Student: How does this starting minibinder sit on its target, the flagellar assembly protein FliH from Novosphingobium?

Target: MSDLGFKIPTQGMSLFEAMAQPQGFRADARFGALPAPEPEPAPPPPSQEPAAPDPVEQAFTQGFTAGYEQALQEAQAQAQAEAAAREGLELSLTRLNAVLEEELRNRLRETVAALCESAIAPLAIDEDALVRRINAAVGMLSRADDERVIKLHPEDVKLVSPRLAAEWQVEEEAGLERGTIRIETASGGVEDGPATWRIAIAEALQQC

Starting design: SSDERHERLMREIKETIAELWETLEEIIKAYKKYEKSGSEEDKKEIKKLKKKLRKLLEKVEKLVKEAIQERPFTMRVWKN

Predicted complex (target, then binder):
Amino acid sequence: MSDLGFKIPTQGMSLFEAMAQPQGFRADARFGALPAPEPEPAPPPPSQEPAAPDPVEQAFTQGFTAGYEQALQEAQAQAQAEAAAREGLELSLTRLNAVLEEELRNRLRETVAALCESAIAPLAIDEDALVRRINAAVGMLSRADDERVIKLHPEDVKLVSPRLAAEWQVEEEAGLERGTIRIETASGGVEDGPATWRIAIAEALQQC
Amino acid sequence: SSDERHERLMREIKETIAELWETLEEIIKAYKKYEKSGSEEDKKEIKKLKKKLRKLLEKVEKLVKEAIQERPFTMRVWKN
Repeated sequence: MSDLGFKIPTQGMSLFEAMAQPQGFRADARFGALPAPEPEPAPPPPSQEPAAPDPVEQAFTQGFTAGYEQALQEAQAQAQAEAAAREGLELSLTRLNAVLEEELRNRLRETVAALCESAIAPLAIDEDALVRRINAAVGMLSRADDERVIKLHPEDVKLVSPRLAAEWQVEEEAGLERGTIRIETASGGVEDGPATWRIAIAEALQQC
Repeated sequence: SSDERHERLMREIKETIAELWETLEEIIKAYKKYEKSGSEEDKKEIKKLKKKLRKLLEKVEKLVKEAIQERPFTMRVWKN
């Protein structure tokens, strides 16, 4: 009991507070550098505007920042859940109670699952990894496929659509978990994402 | 190659999880032995095994992070 009472949930507050405030997203890089260079809009830019804030730019920045902060909060929550699971396992290991062997095994399963969820959660905000995974998934499909539709969560589409090859059709699917890639063709498809990771880890956790 | 490295990481994850299970069973046995003996040697063995379990958990976390950063290794593929 006393081992639980004052650090639950694992109060990695200083670390997670730093993660929740994007360190690389200074005011001059409100879109994680997307607007930071403030490149001349595609030709022809009308003219340089006065220093007064542009309402359209402010709305876009606020929307992008809010989506990023939500993803960081979710990653932070998974890290906190991992820490709580580790602590529960430690408490079970300190009990002198032979009745709880199966509970210890369940605690180990929960702890490993929480570790994996903590590793998976950042997939929702890693643009470079998502682009690499999309390219790998496309490479697995037959080149003879007539119609290839890439299905992504809407927020993932915003992250990657400028970087995808123009010949691919991209559709938004809000029902998909962030970080999920689903590509469908007439002859079949490919899927990768947190759900397929969870299945692989769950299989590794099984004992005969 | 990237495929060989990915397969090695997946195999190492599975092996590390198997070591976690083995270590947990050793901890259970060590507690039962210490319950009967009360000796400091048995208590030290429990402490050693708990430290091993903690290191294995850290290893699983590291390996999973590495596997995710390399490329997807759990893609599901189907044919119509």

Tutor: Two binder helices lie against the target's helices, and a loop leads into a short strand that pairs with target Gly189 and Glu191. All structures and binding effects here are computed, not measured. Each variant builds on the best so far, the working design.

Student: Would p.Leu20Phe/p.Gln69Glu/p.Val77Ile be predicted to bind weaker or stronger than the start?

Tutor: Much weaker, most likely. No reliable pose emerges, so the cause is unclear. Originally, binder Leu20 grazes target Leu108, Gln69 makes a backbone hydrogen bond with target Arg132, and Val77 rests on target Met140 and Val190.

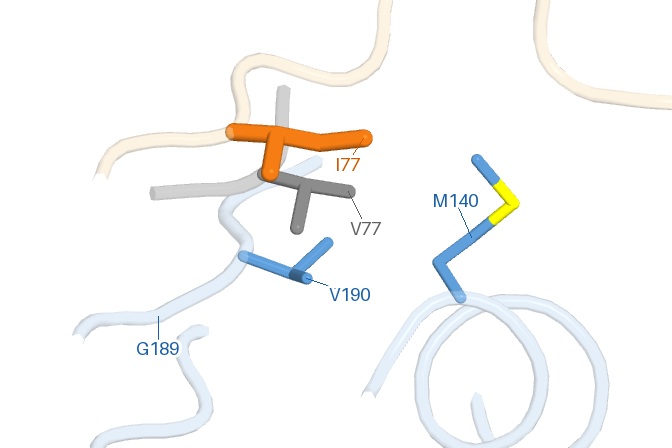
The p.Val77Ile site is shown with target Met140 and Val190, with the old side chain gray, the new orange and target residues blue. The close-ups each come from a single predicted structure, whose polar contacts are dashed; the text goes by what most predictions agree on, which may be fewer bonds.

Student: Claim: p.Lys14Met/p.Leu57Tyr/p.Phe73Met is a better predicted binder. Agree or disagree?

Tutor: Disagree; it fares far worse, with no dependable placement. Binder Lys14 is peripheral, but Leu57 touches target Thr111 and Leu115, and Phe73 meets target Trp197. Either packing site might be disturbed.

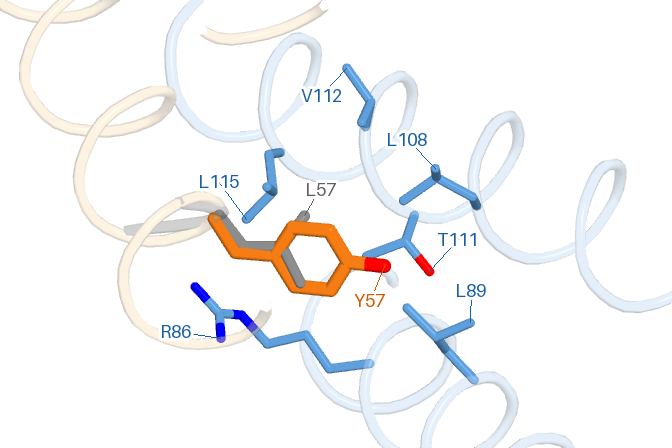
The p.Leu57Tyr variant is overlaid on the earlier pose near target Thr111 and Leu115.

Student: Predict how p.Leu24Gln/p.Lys50Trp/p.Leu53Phe shifts affinity.

Tutor: Downward; predicted affinity drops, and the pose is uncertain. Polar glutamine may suit target Leu104 and Leu108 poorly, while the aromatics could crowd target Leu93. The start remains the working design.

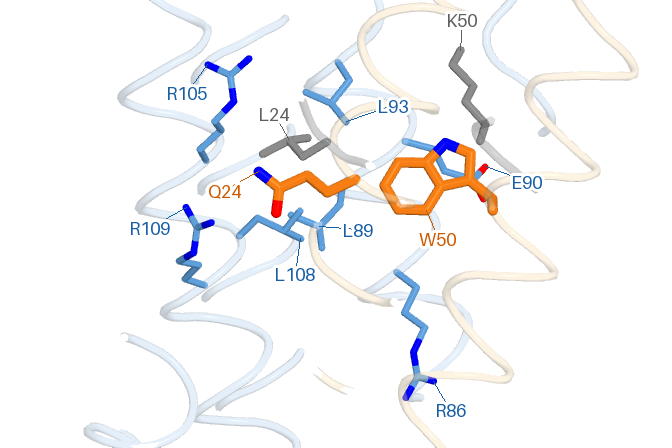
Mutations p.Leu24Gln and p.Lys50Trp appear with target Leu93, Arg105 and Leu108.

Student: Is p.Val60Phe expected to bind weaker or stronger?

Tutor: Stronger, and it becomes the working design. On the binder's second helix, valine hardly reaches target Val112, whereas phenylalanine contacts Val112, Leu115 and Cys116. The ring probably fills spare hydrophobic space.

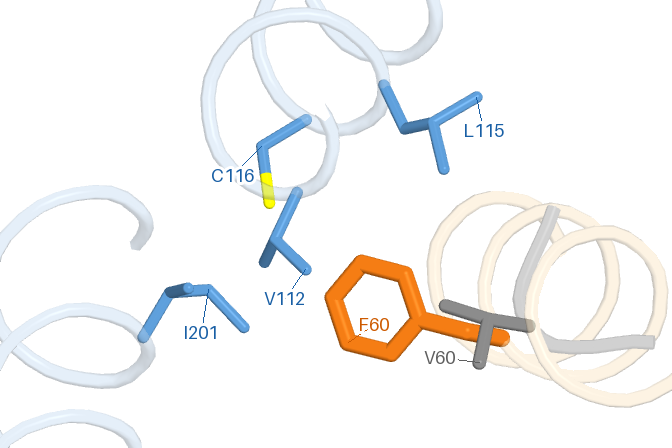
Mutation p.Val60Phe is shown among target Val112, Leu115, Cys116 and Ile201.

Student: Claim: p.Phe60Pro improves predicted binding. Agree?

Tutor: Disagree; it is far worse and has no trustworthy pose. Proline removes that ring and lacks the backbone hydrogen a helix needs, so both packing and fold may suffer.

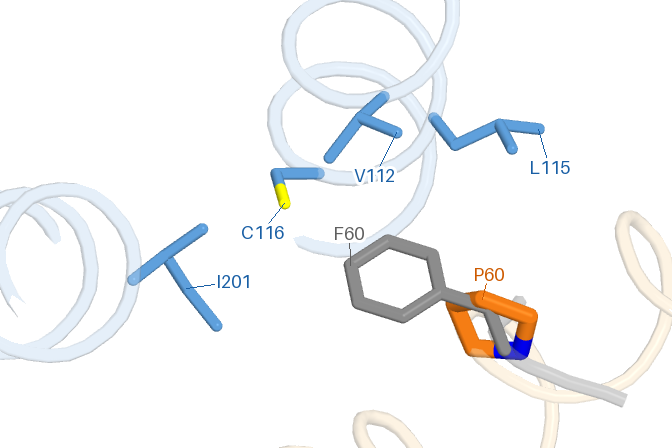
The p.Phe60Pro variant is overlaid on the earlier pose beside target Val112, Leu115 and Cys116.

Student: Which way does p.Lys79Glu move affinity?

Tutor: Neither way; predicted affinity is about unchanged, so lysine stays. Either residue on the binder's strand only brushes target Ser187 and Gly188, probably why reversing the charge matters little.

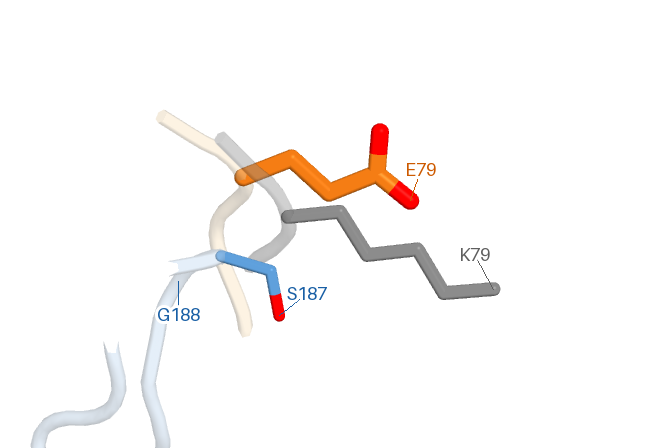
Mutation p.Lys79Glu appears beside target Ser187 and Gly188.

Student: Would p.Glu58Asp/p.Glu61Val/p.Met75Pro be modelled as weaker or stronger?

Tutor: Stronger, and all three carry forward. Binder Asp58 takes over the salt bridge to target Arg86 from Glu61. Val61 keeps contact with target Leu115 while removing a negative charge near target Glu82. In the loop, Pro75 retains only target Met140 from methionine's broad footprint, but may stiffen the backbone. This variant cannot apportion the credit.

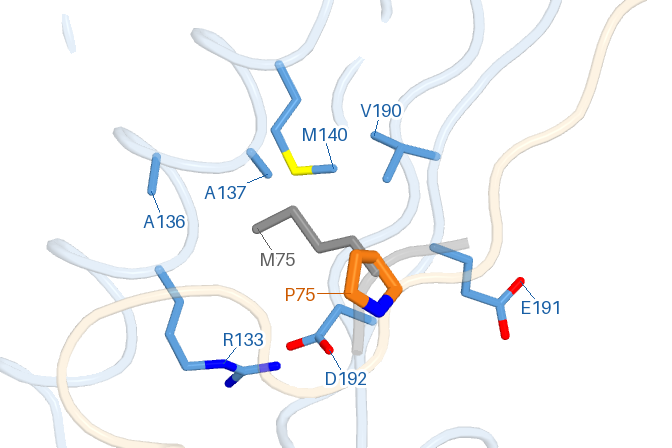
Mutation p.Met75Pro is shown with target Ala136, Ala137, Met140 and Val190.

Student: Claim: p.Ile27Leu/p.Lys65Gln/p.Trp78Phe beats the working design in predicted binding. Agree?

Tutor: Disagree; it falls far behind. Binder Leu27 still touches target Leu93, but Gln65 loses target Leu123, and Phe78 keeps the strand pairing while losing side-chain packing on target Glu191. Reduced coverage at either site could contribute.

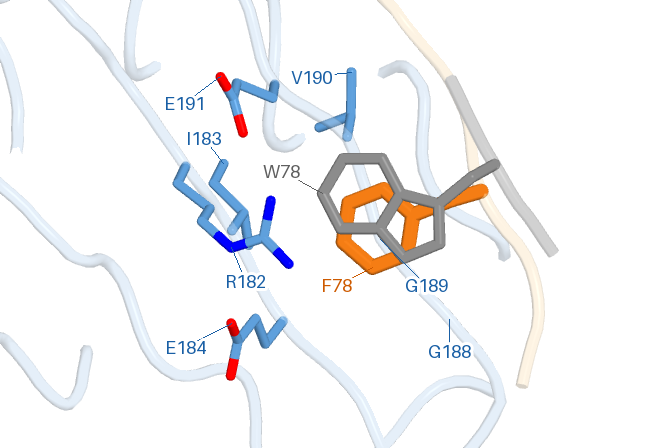
Mutation p.Trp78Phe appears with target Arg182, Gly189, Val190 and Glu191.

Student: Predict the direction for p.Arg54Phe.

Tutor: Upward; affinity likely rises, making this the working design. Binder position 54, on the second helix, trades a salt bridge with target Glu90 for packing against target Arg86, Leu89 and Glu90. Binder Lys50 picks up the bridge, so the ring seems to add burial without leaving that charge unpaired.

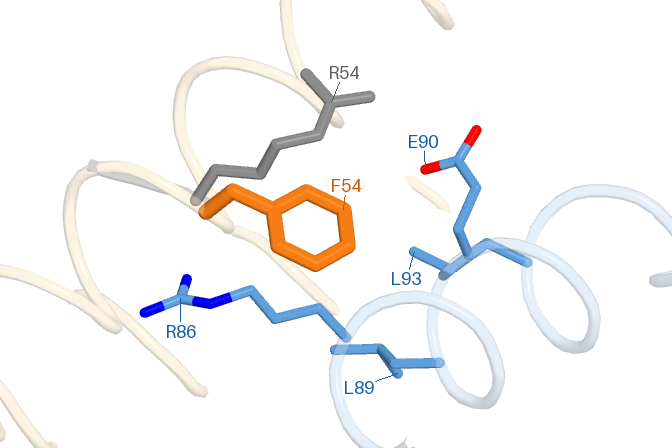
Mutation p.Arg54Phe is shown against target Arg86, Leu89, Glu90 and Leu93.

Student: Should we expect p.Ile17Gly/p.Ile28Leu/p.Asn80Gln to bind weaker or stronger?

Tutor: Probably neither; it is roughly equal and isn't kept. Binder Gly17 nearly lets go of target Ala204 and Leu205, while Leu28 preserves isoleucine's contacts. Gln80 loses hydrogen bonds to target Thr185 and Ala186 but stays paired with Ser187. The lost contacts may be dispensable, or offset.

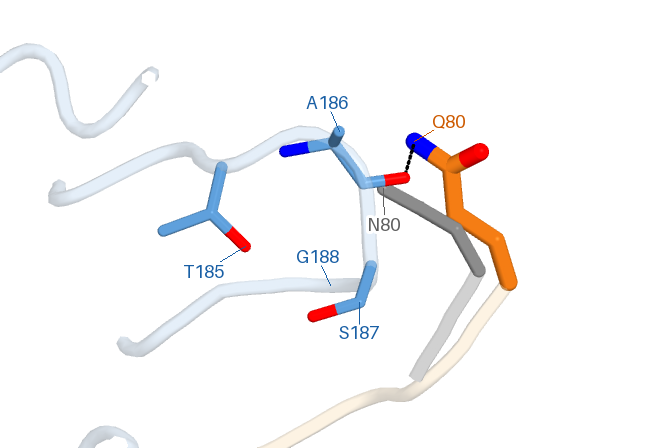
Mutation p.Asn80Gln appears beside target Thr185, Ala186 and Ser187.

Student: Claim: p.Ile17Leu/p.Leu57Tyr/p.Glu70Ile is the better predicted binder. Agree?

Tutor: Disagree; it is much worse, without a credible pose. Binder Ile17 normally meets target Leu205, and Glu70 only skims target Arg132. Both variants containing Tyr57 fare badly, suggesting a poor fit by target Leu115, though neither tests it alone.

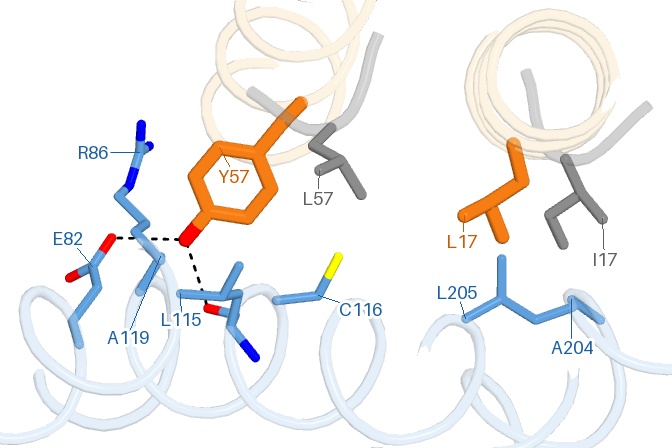
Mutations p.Leu57Tyr and p.Ile17Leu are shown with target Leu115, Ala204 and Leu205.

Student: Where does p.Gln69Lys send affinity?

Tutor: Downward, by prediction, so glutamine stays. At the end of the binder's second helix, lysine keeps the backbone hydrogen bond with target Arg132 but loses packing on target Leu123. A positive charge near that arginine may also be unwelcome.

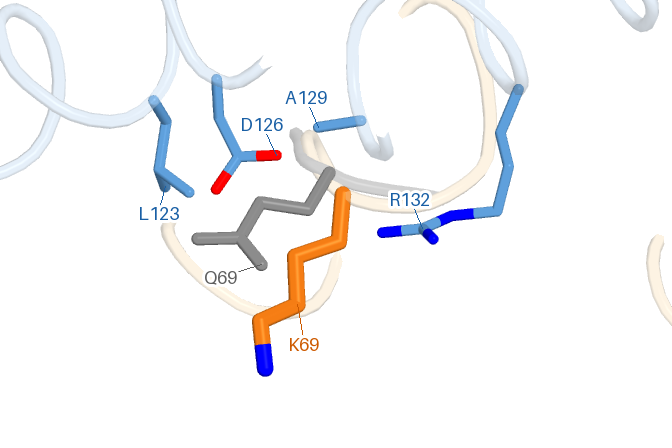
Mutation p.Gln69Lys appears with target Leu123, Asp126 and Arg132.

Student: Would reverting with p.Pro75Met weaken or strengthen modelled binding?

Tutor: Weaken it greatly, so proline stays. Methionine adds target Ala137 and Asp192 to proline's Met140 and Val190, yet binder Arg71 and Pro72 lose contacts with target Ala136 and Ala137. Proline may hold the loop in a shape worth more than extra reach.

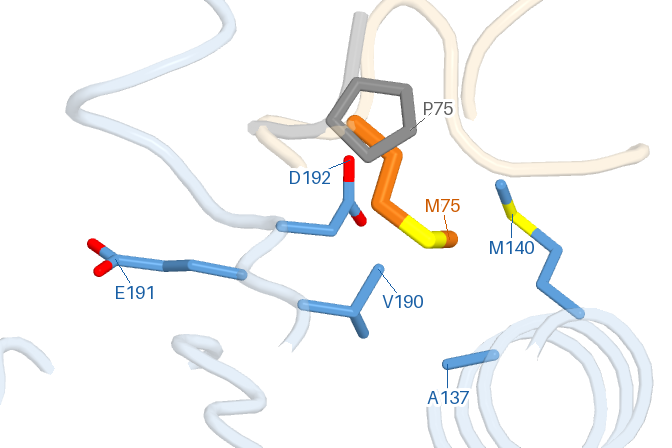
Mutation p.Pro75Met is shown with target Ala137, Met140, Val190 and Asp192.

Student: Claim: p.Ile17Val/p.Lys32Leu/p.Arg71Asp raises predicted affinity. Agree?

Tutor: Disagree; it falls sharply. Binder Val17 shifts from target Ala204 and Leu205 to Gln207, Leu32 forfeits the salt bridge with target Glu101, and Asp71 loses packing on target Ala136. Since an earlier variant tolerates glycine at 17, the other two mutations are likelier suspects.

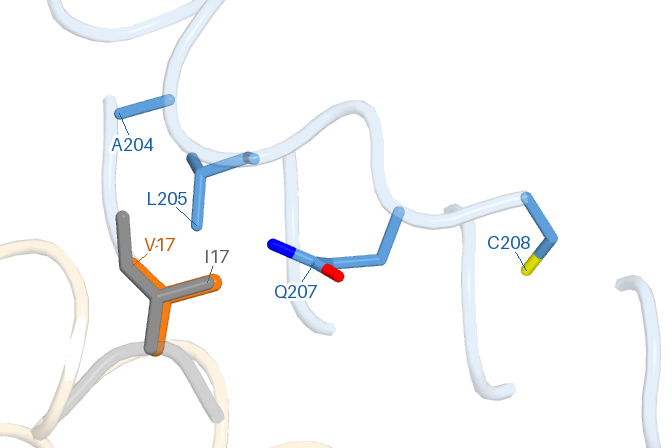
Mutation p.Ile17Val appears beside target Ala204, Leu205 and Gln207.

Student: Predict the shift for p.Glu25Asp/p.Arg71Gly/p.Arg76Lys.

Tutor: Upward; expected affinity rises, and the working design takes all three. Binder Asp25 preserves the salt bridge with target Arg105. Lys76 stays paired with target Glu191 without arginine's close approach to the like-charged target Arg182. Gly71 gives up target Ala136, but may let the loop settle, as binder Phe73 gains target Ile201. Their separate contributions are unknown.

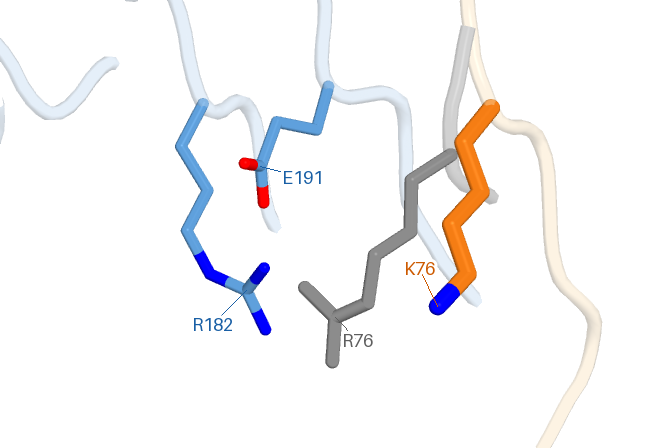
Mutation p.Arg76Lys is shown with target Arg182 and Glu191.

Student: Is p.Ile17Asn/p.Trp21Glu/p.Phe73Leu predicted to be weaker or stronger?

Tutor: Far weaker. Binder Asn17 gains a hydrogen bond to target Ala204's backbone. Glu21 forms salt bridges with target Arg105 and Arg109 but sacrifices tryptophan's packing on target Leu108 and Leu205. Leu73 trades target Ile201 for Ala200. Lost hydrophobic contact may outweigh the polar gains.

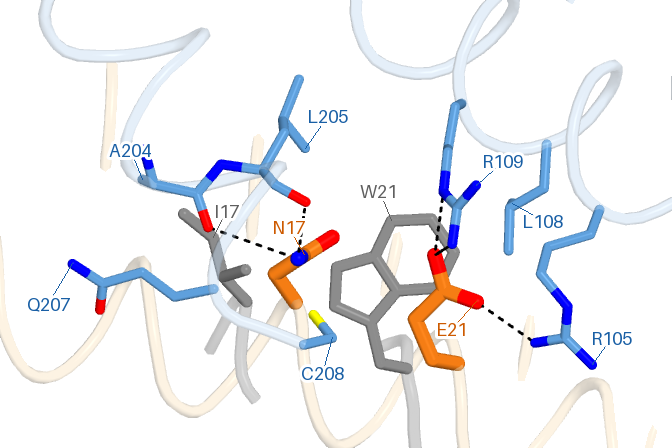
Mutations p.Trp21Glu and p.Ile17Asn appear with target Arg105, Arg109, Ala204 and Leu205.

Student: Claim: p.Phe73Leu alone improves predicted binding. Agree?

Tutor: Disagree; it is far worse. Leucine still meets target Trp197 but misses Ile201, and binder Thr74 loses its hydrogen bond with target Asp192. The ring probably anchors the loop. This mutation could explain the previous drop by itself, leaving Glu21's cost unsettled.

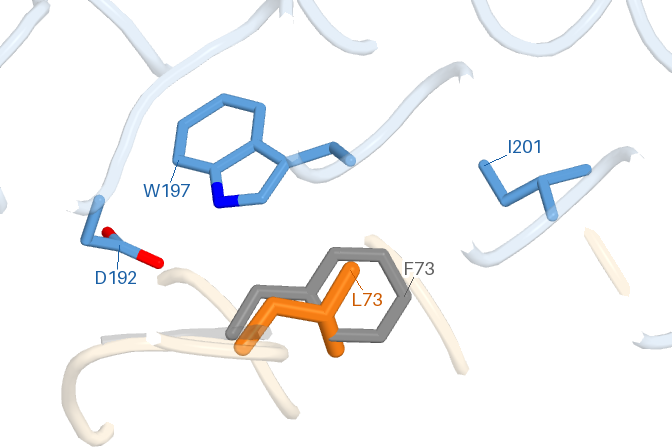
Mutation p.Phe73Leu is shown with target Asp192, Trp197 and Ile201.

Student: Which design comes out best?

Tutor: The one carrying p.Glu25Asp/p.Arg54Phe/p.Glu58Asp/p.Val60Phe/p.Glu61Val/p.Arg71Gly/p.Met75Pro/p.Arg76Lys. Its predicted binding is far better than the start's, with a confidently modelled interface.

Final design: SSDERHERLMREIKETIAELWETLDEIIKAYKKYEKSGSEEDKKEIKKLKKKLFKLLDKFVKLVKEAIQEGPFTPKVWKN

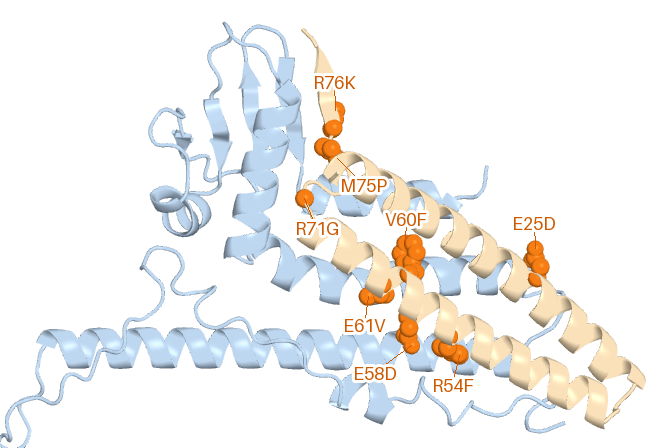
The final complex shows the target in pale blue, the binder in pale orange and the changed side chains as orange spheres.

Student: So what does this target want from a binder?

Tutor: The predictions favor phenylalanine at three binder positions: 54 against target Leu89 and Leu93, 60 against target Val112, Cys116 and Ile201, and 73 against target Trp197 and Ile201. They also prefer Pro75 in the loop and Gln69 beside target Leu123.

Less firmly, since none is tested alone, they support keeping the binder's hydrophobic Trp21, Leu24, Leu57 and Trp78, along with its strand pairing. The best design also matches charges, with binder Asp25, Lys32, Lys50 and Asp58 facing target Arg105, Glu101, Glu90 and Arg86, respectively.

In the binder, the predictions argue against proline at 60, lysine at 69, leucine at 73, methionine at 75 within the improved design, and possibly tyrosine at 57.